The target is a bacterial ABM domain-containing protein. Its binding site combines a helical surface rich in arginine and lysine with hydrophobic and polar side chains from nearby strands and a loop.

Target sequence: MLSLTVNLQVKPGHLENFLDAIKTNAERSFTDEPGCHYFDVSQDIDDDHHFMFFELYDDRDAVEDHRNAPHFKQWRKAVAEHVVPGSQKSVLAHRVFHHQ

The starting design is an 88-residue helical minibinder: SDELYDDIRYVAHYFNPEALDELIAAAKKYPKAMKAYVKKALILNNLEDFGVKSLTPKERKKYEKTKKEIKAIIKKHPEANIDLVKLA

Structure prediction before any mutation:
């Protein structure tokens, strides 16, 4: 199982539109992608424009399915509009431990 | 909404935000060439987003093939100066 950790910065004044977009992407990923098992969105308590995602996928094919999904295409549009350019950092990792 | 311009905004955002205005201008003059270029740029974005060093052999073959296809599009349209985010 592969985890994807995302960090990004939202543009000033774009929080409401960003939250609408990420809510849709997260909900559709969890409901419409059989290979997506978790999609958690966190807001930094010290910087309300800094967001962190934690996502879980079966394998690399499941990550590819996520990238090809219709809701991911809409997410890209939202990233271009609402996210500070160059601020998005993603790390793909193997899940070593987890608790149920 | 126009999918080409939505894709251009994302490609600029990811690869080079300073190129946005030039990409939009190129798309107005050469929409077919820019659409082909941007489609390939999105494939590179998918592969690079998780780290080029982490690519499997199959993914690396797709990455190198896509870079060759971009070079072919650029060569086919020399007057368009299409490689505005420097993918080739």
């Amino acid at each position: 199982m592969l985890s994807l950790t995302v960090n990004l910065q939202v543009k000033p004044g774009h929080l409401e539109n960003f939250l609408d977009a990420i809510k849709t992407n997260a909900e559709r990923s969890f409901t419409d992608e059989p290979g997506c098992h978790y999609f958690d969105v966190s807001q930094d308590i010290d910087d309300d424009h800094h967001f962190m995602f934690f996502e879980l996928y079966d394998d690399r094919d499941a990550v590819e399915d996520h990238r090809n999904a219709p809701h991911f295409k809409q997410w890209r549009k939202a990233v271009a509009e609402h996210v500070v350019p160059g601020s998005q950092k993603s790390v793909l990792a193997h899940r070593v431990f987890h608790h149920q | 909404s126009d999918e080409l311009y939505d894709d251009i905004r994302y490609v600029a955002h990811y690869f080079n935000p300073e190129a946005l205005d030039e990409l939009i201008a190129a798309a107005k003059k050469y929409p077919k060439a820019m659409k082909a270029y941007v489609k390939k740029a999105l494939i590179l974005n998918n592969l690079e987003d998780f780290g080029v060093k982490s690519l499997t052999p199959k993914e690396r073959k797709k990455y190198e093939k896509t870079k060759k296809e971009i070079k072919a599009i650029i060569k086919k349209h020399p007057e368009a100066n299409i490689d505005l985010v420097k993918l080739a």

All structures and effects on binding are computed, not measured. Initially, the binder's first helix sets Asp6, Tyr10 and His13 against the target stretch from Arg76 to Pro85. Binder Asn45 and Asn46 hydrogen-bond to target Arg76, while binder Phe50, Thr56 and Glu59 extend the interface toward target Val63 and Arg60.

F50Q/E59P comes out far behind the starting design in the prediction. Binder Phe50 otherwise rests on target Val63 and Leu92, and binder Glu59 pairs with target Arg60. The variant cannot be placed reliably, plausibly because it gives up both hydrophobic burial and a complementary charge.

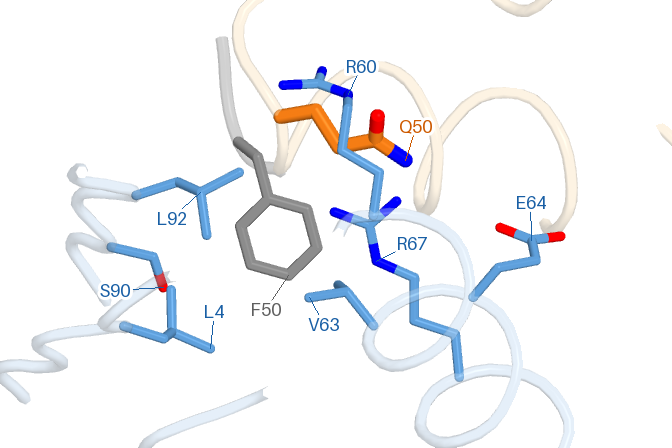
F50Q overlaid on the earlier pose near target Val63 and Leu92, with the old side chain gray, the new one orange and target residues blue. These views use one predicted model apiece and draw its polar contacts as dashes; only those that persist from model to model count as bonds in the text.

With Y10E/F50L/K62E, the modelled interaction gets much weaker. Binder Glu10 forms a salt bridge with target Arg76 but lacks the tyrosine's contact with target Val79. Binder Leu50 meets target Arg67 instead of Val63 and Leu92, and position 62 stays unengaged. The new charge pair apparently cannot make up for the lost hydrophobic packing.

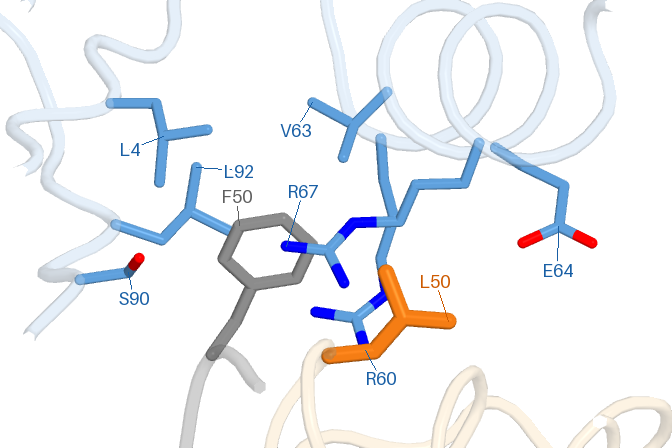
F50L beside target Val63, Arg67 and Leu92.

Y14R/N46W/D49E is a predicted gain and becomes the running best. In the binder's third helix, Trp46 exchanges the asparagine's hydrogen bonds for packing against target Val63, Arg67 and Phe72 and a hydrogen bond to target Glu64. An indole suits this spot, offering a broad face and an NH donor. Binder Glu49, longer than the aspartate that grazed target Arg67, hydrogen-bonds to target Gln88 and Ser90, and binder Arg14 newly reaches the same glutamine. Target Arg76 trades binder Asn45 for Asp7 and Leu42. No single edit can be given the credit.

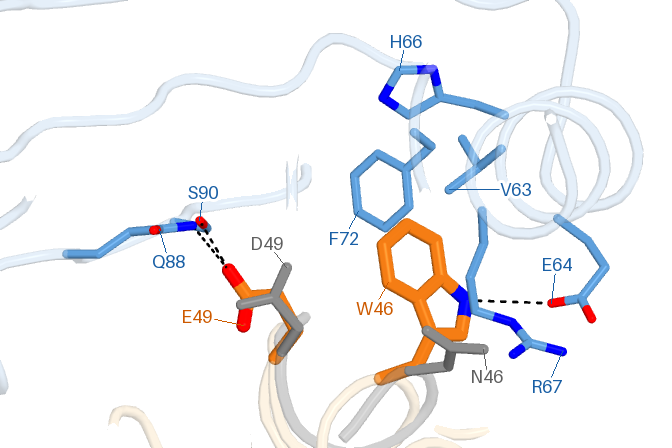
N46W and D49E with target Val63, Glu64, Arg67, Phe72, Gln88 and Ser90.

On this new background, R14N/E59L is predicted to be very harmful. The edits shorten the side chain touching target Gln88 and remove the acid paired with target Arg60. Either could matter, since no dependable complex emerges to distinguish them.

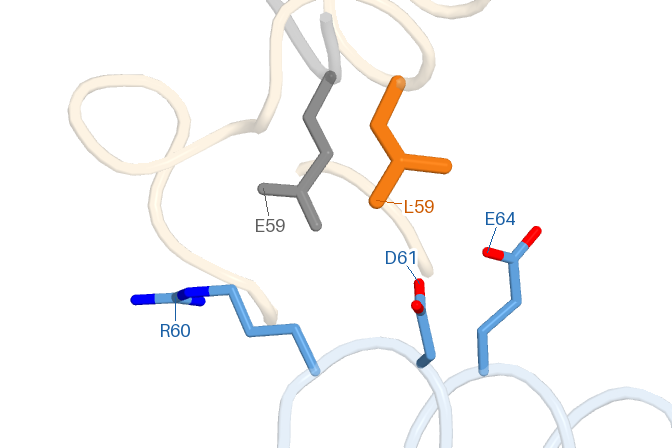
E59L near target Arg60, Asp61 and Glu64.

Y10R/W46E brings a large predicted loss, leaving the binding mode uncertain. Two interface aromatics become charged residues. Binder Arg10 would face target Arg76, and binder Glu46 would approach target Glu64, so repulsion may compound the loss of packing.

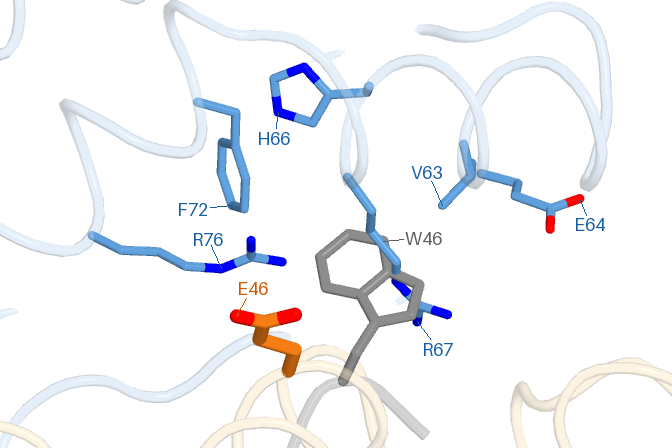
W46E among target Val63, Glu64, Arg67 and Phe72.

L44I/W46P/K58E falls far behind in the prediction. Binder positions 44 and 58 make no lasting target contact before or after, while Pro46 keeps only target Arg67 of the tryptophan's partners and may distort its own helix. Binder Phe50 also leaves target Val63, and a new salt bridge from binder Lys62 to target Glu64 does not compensate.

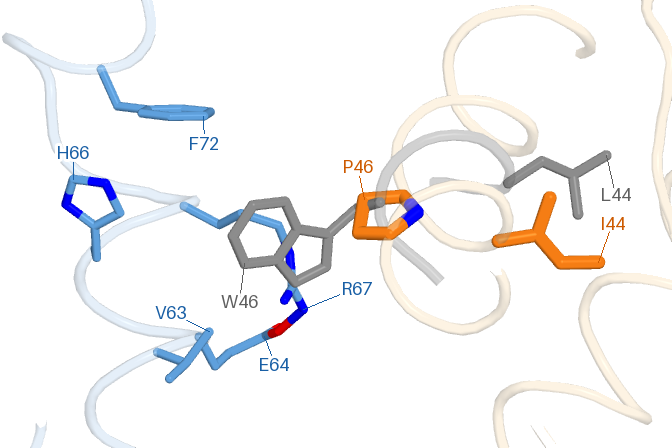
W46P and L44I with target Val63, Arg67 and Phe72.

The modelled interaction is much weaker for E3Q/K62P, which has no trustworthy placement. Binder Gln3 lacks the charge that pairs Glu3 with target Lys73. Replacing binder Lys62 removes a positive charge near target Arg67, but proline may disrupt the fourth helix.

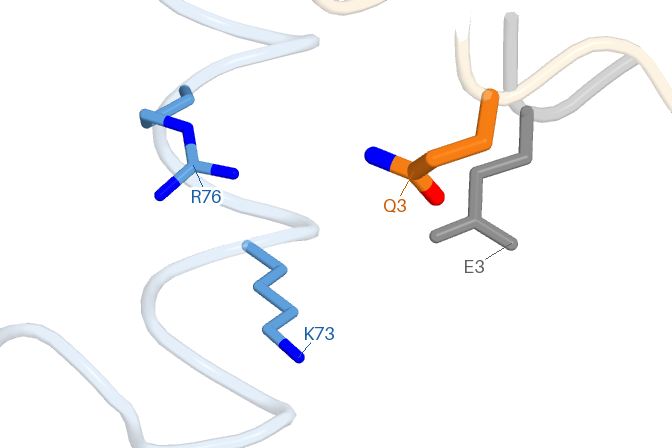
E3Q beside target Lys73 and Arg76.

For P17L/L42N, the predicted loss is large. Binder Leu17 loses the proline's contact with target Pro85, and the polar Asn42 only brushes target Arg76, where leucine packed. Binder Trp46 also loses target Phe72 and its hydrogen bond to target Glu64, suggesting that its fit depends on the surrounding contacts.

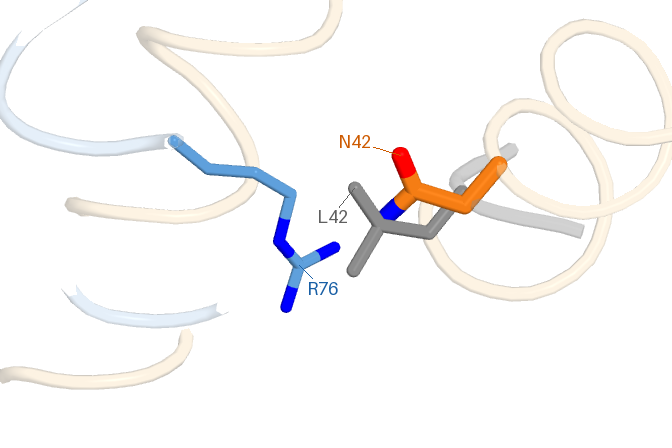
L42N next to target Arg76.

N45Q/E48Q comes out ahead in the prediction, and both edits join the running best. Neither of these third-helix positions holds a steady target contact before or after. The only new contact is between binder Tyr10 and target Ala80, so the interface offers little direct explanation.

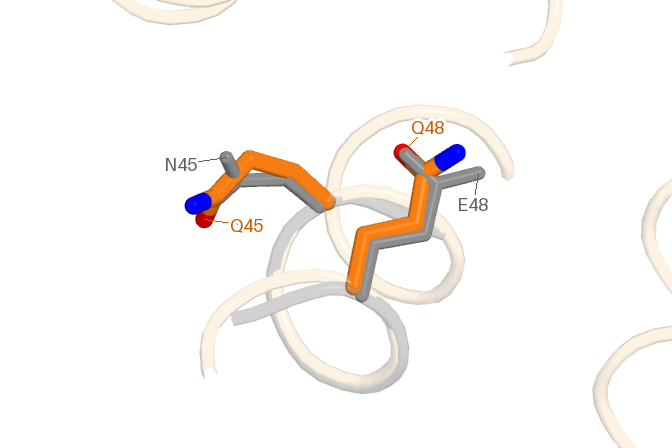
N45Q and E48Q, with no target residue near enough to draw.

D6Q/W46L makes the modelled interaction much weaker. Binder Gln6 still lies against target Lys77, but without the salt bridge. Binder Leu46 touches only target Arg67, which suggests that a smaller hydrophobic group cannot span the surface the indole covers.

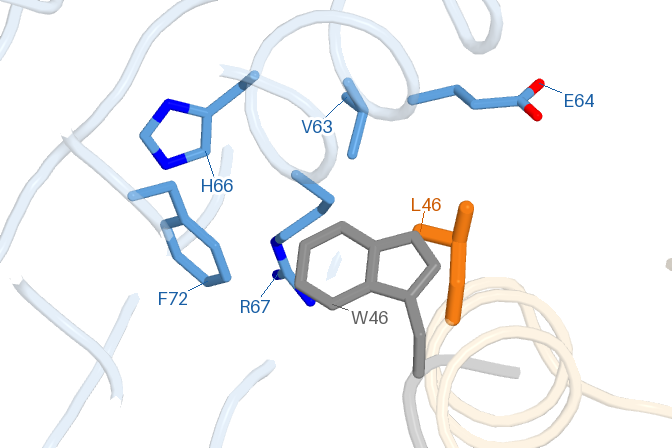
W46L facing target Val63, Glu64, Arg67 and Phe72.

R14Y/W46N/F50Y is predicted to be strongly harmful. Binder Tyr50 preserves the phenylalanine's packing on target Leu4, Val63, Ser90 and Leu92, and position 14 loses only a glancing contact. Binder Asn46 gives up target Val63, Glu64 and Phe72, while binder Asp7 loses target Arg76. New polar contacts to target Arg67 from binder Gln45, Asn46, Glu49 and Tyr50 seem a poor substitute.

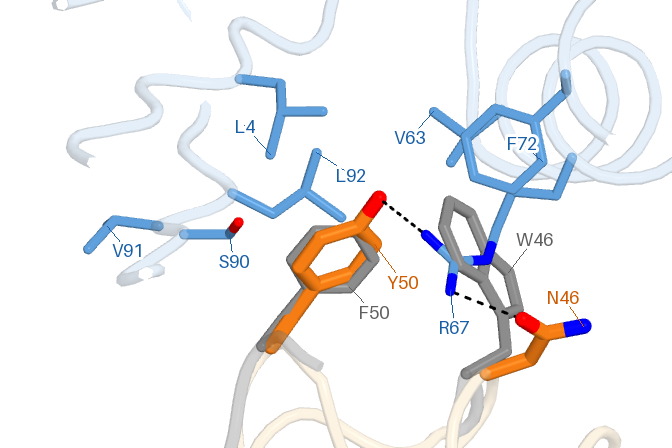
F50Y and W46N with target Leu4, Val63, Arg67, Phe72 and Leu92.

A large predicted loss follows D6G/H13K/K62E, with no well-defined complex. Glycine removes the salt bridge to target Lys77 and may loosen the binder's first helix. Binder Lys13 puts a charge where histidine lay on the nonpolar target residues Val79, Ala80, Val83 and Pro85. Any benefit of binder Glu62 near target Arg67 is hidden.

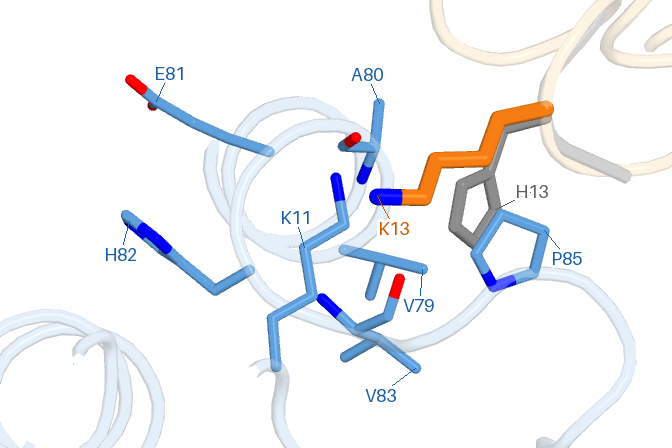
H13K overlaid on the earlier pose near target Val79, Ala80, Val83 and Pro85.

F50Y/E59K ends far behind in the prediction and finds no reliable orientation. Binder Lys59 turns the attraction to target Arg60 into likely repulsion, while Tyr50 brings a hydroxyl to a mostly hydrophobic patch. Tyrosine keeps this packing in R14Y/W46N/F50Y, which casts suspicion on the charge reversal without isolating it.

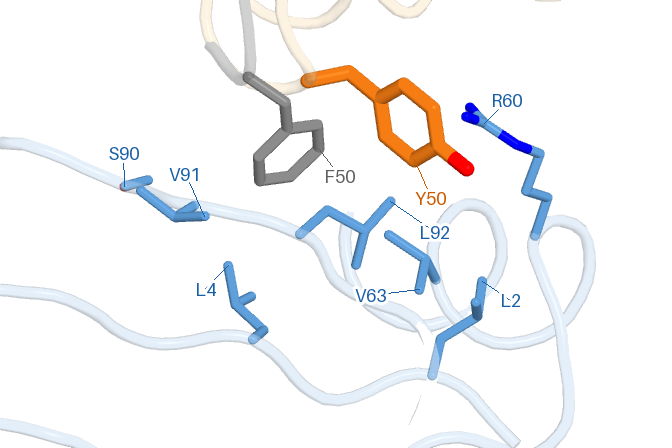
F50Y overlaid on the earlier pose near target Leu4, Val63, Ser90 and Leu92.

With D6R/L42Y/E49Q, the modelled interaction weakens sharply and its geometry becomes uncertain. Binder Arg6 would confront target Lys77 with a like charge, and binder Tyr42 may crowd target Arg76. Binder Gln49 could in principle keep the hydrogen bond to target Ser90.

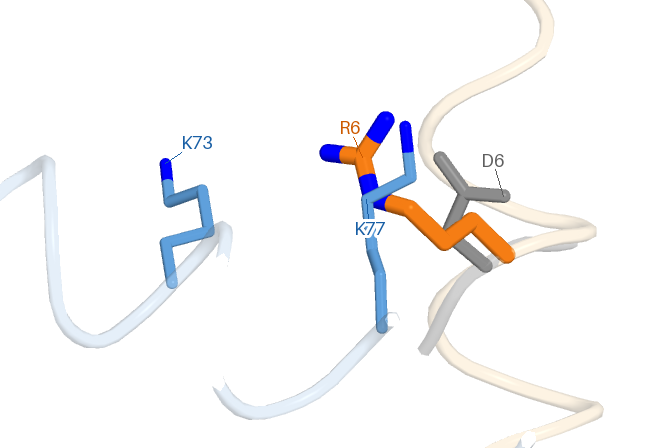
D6R overlaid on the earlier pose beside target Lys73 and Lys77.

D6L/T56Q is predicted to be harmful, though less severely. Binder Leu6 and Gln56 maintain packing on target Lys77 and Arg60, respectively. The salt bridges from binder positions 6 and 3 to target Lys77 and Lys73 both disappear, suggesting that these lysines favor an opposite charge over contact alone.

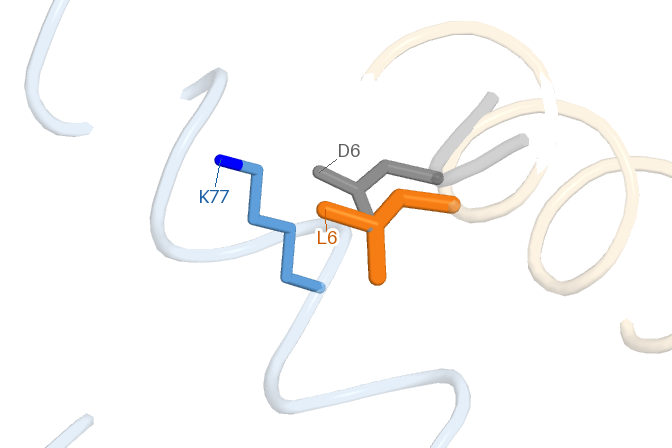
D6L against target Lys77.

E3Y/W46Y/K62Y produces a large predicted loss. Binder Tyr3 swaps the salt bridge with target Lys73 for a hydrogen bond to target Gln74, and Tyr62 finds no steady partner. Binder Tyr46 retains target Arg67 and Phe72 and hydrogen-bonds to target Arg76, but misses target Val63 and Glu64. The smaller ring appears to replace tryptophan only partly.

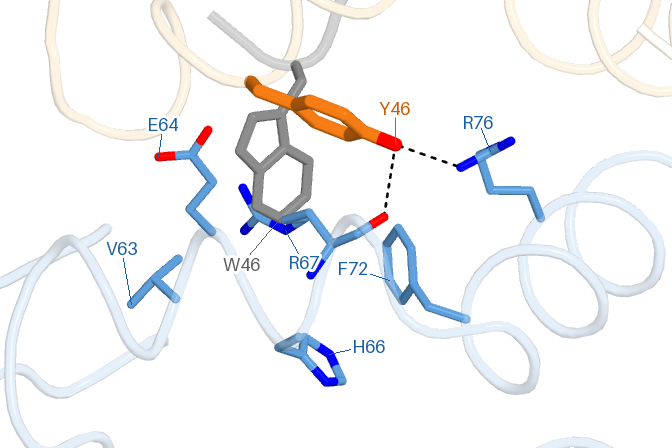
W46Y with target Val63, Glu64, Arg67, Phe72 and Arg76.

R14S/W46A comes out far behind in the prediction. Binder Arg14 only skims target Gln88, so serine removes little direct contact. Binder Ala46 keeps just target Arg67, making the missing indole the likelier cause, despite new hydrogen bonds from binder His13 to the target backbone.

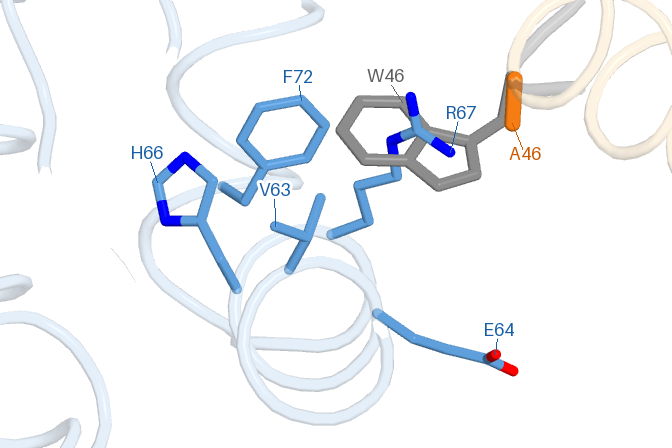
W46A near target Val63, Glu64, Arg67 and Phe72.

The overall best design carries Y14R/N45Q/N46W/E48Q/D49E and is far ahead of the start in the prediction, with a confidently modelled interface: SDELYDDIRYVAHRFNPEALDELIAAAKKYPKAMKAYVKKALILQWLQEFGVKSLTPKERKKYEKTKKEIKAIIKKHPEANIDLVKLA

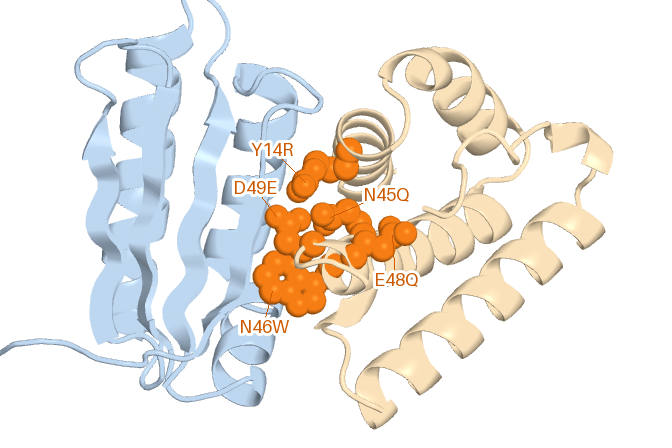
The final complex, with the target pale blue, the binder pale orange and the side chains that differ from the start as orange spheres.

Against this target, the predictions favor ring side chains surrounded by acids. Binder Trp46 covers target Val63, Arg67 and Phe72 while hydrogen-bonding to target Glu64, and binder Phe50 occupies the patch around target Leu4 and Leu92. Binder Tyr10, His13, Pro17 and Leu42 supply packing from target Arg76 to Pro85. Acids at binder positions 3, 6, 7 and 59 pair with target Lys73, Lys77, Arg76 and Arg60, respectively, and binder Glu49 hydrogen-bonds to target Ser90. Glutamines at binder positions 45 and 48 are favored together, for unclear reasons.

Although the edits are only ever assessed in combination, the predictions argue against shrinking Trp46, making the packing residues polar, neutralizing or reversing the salt-bridging acids, and introducing proline or glycine into the interface helices.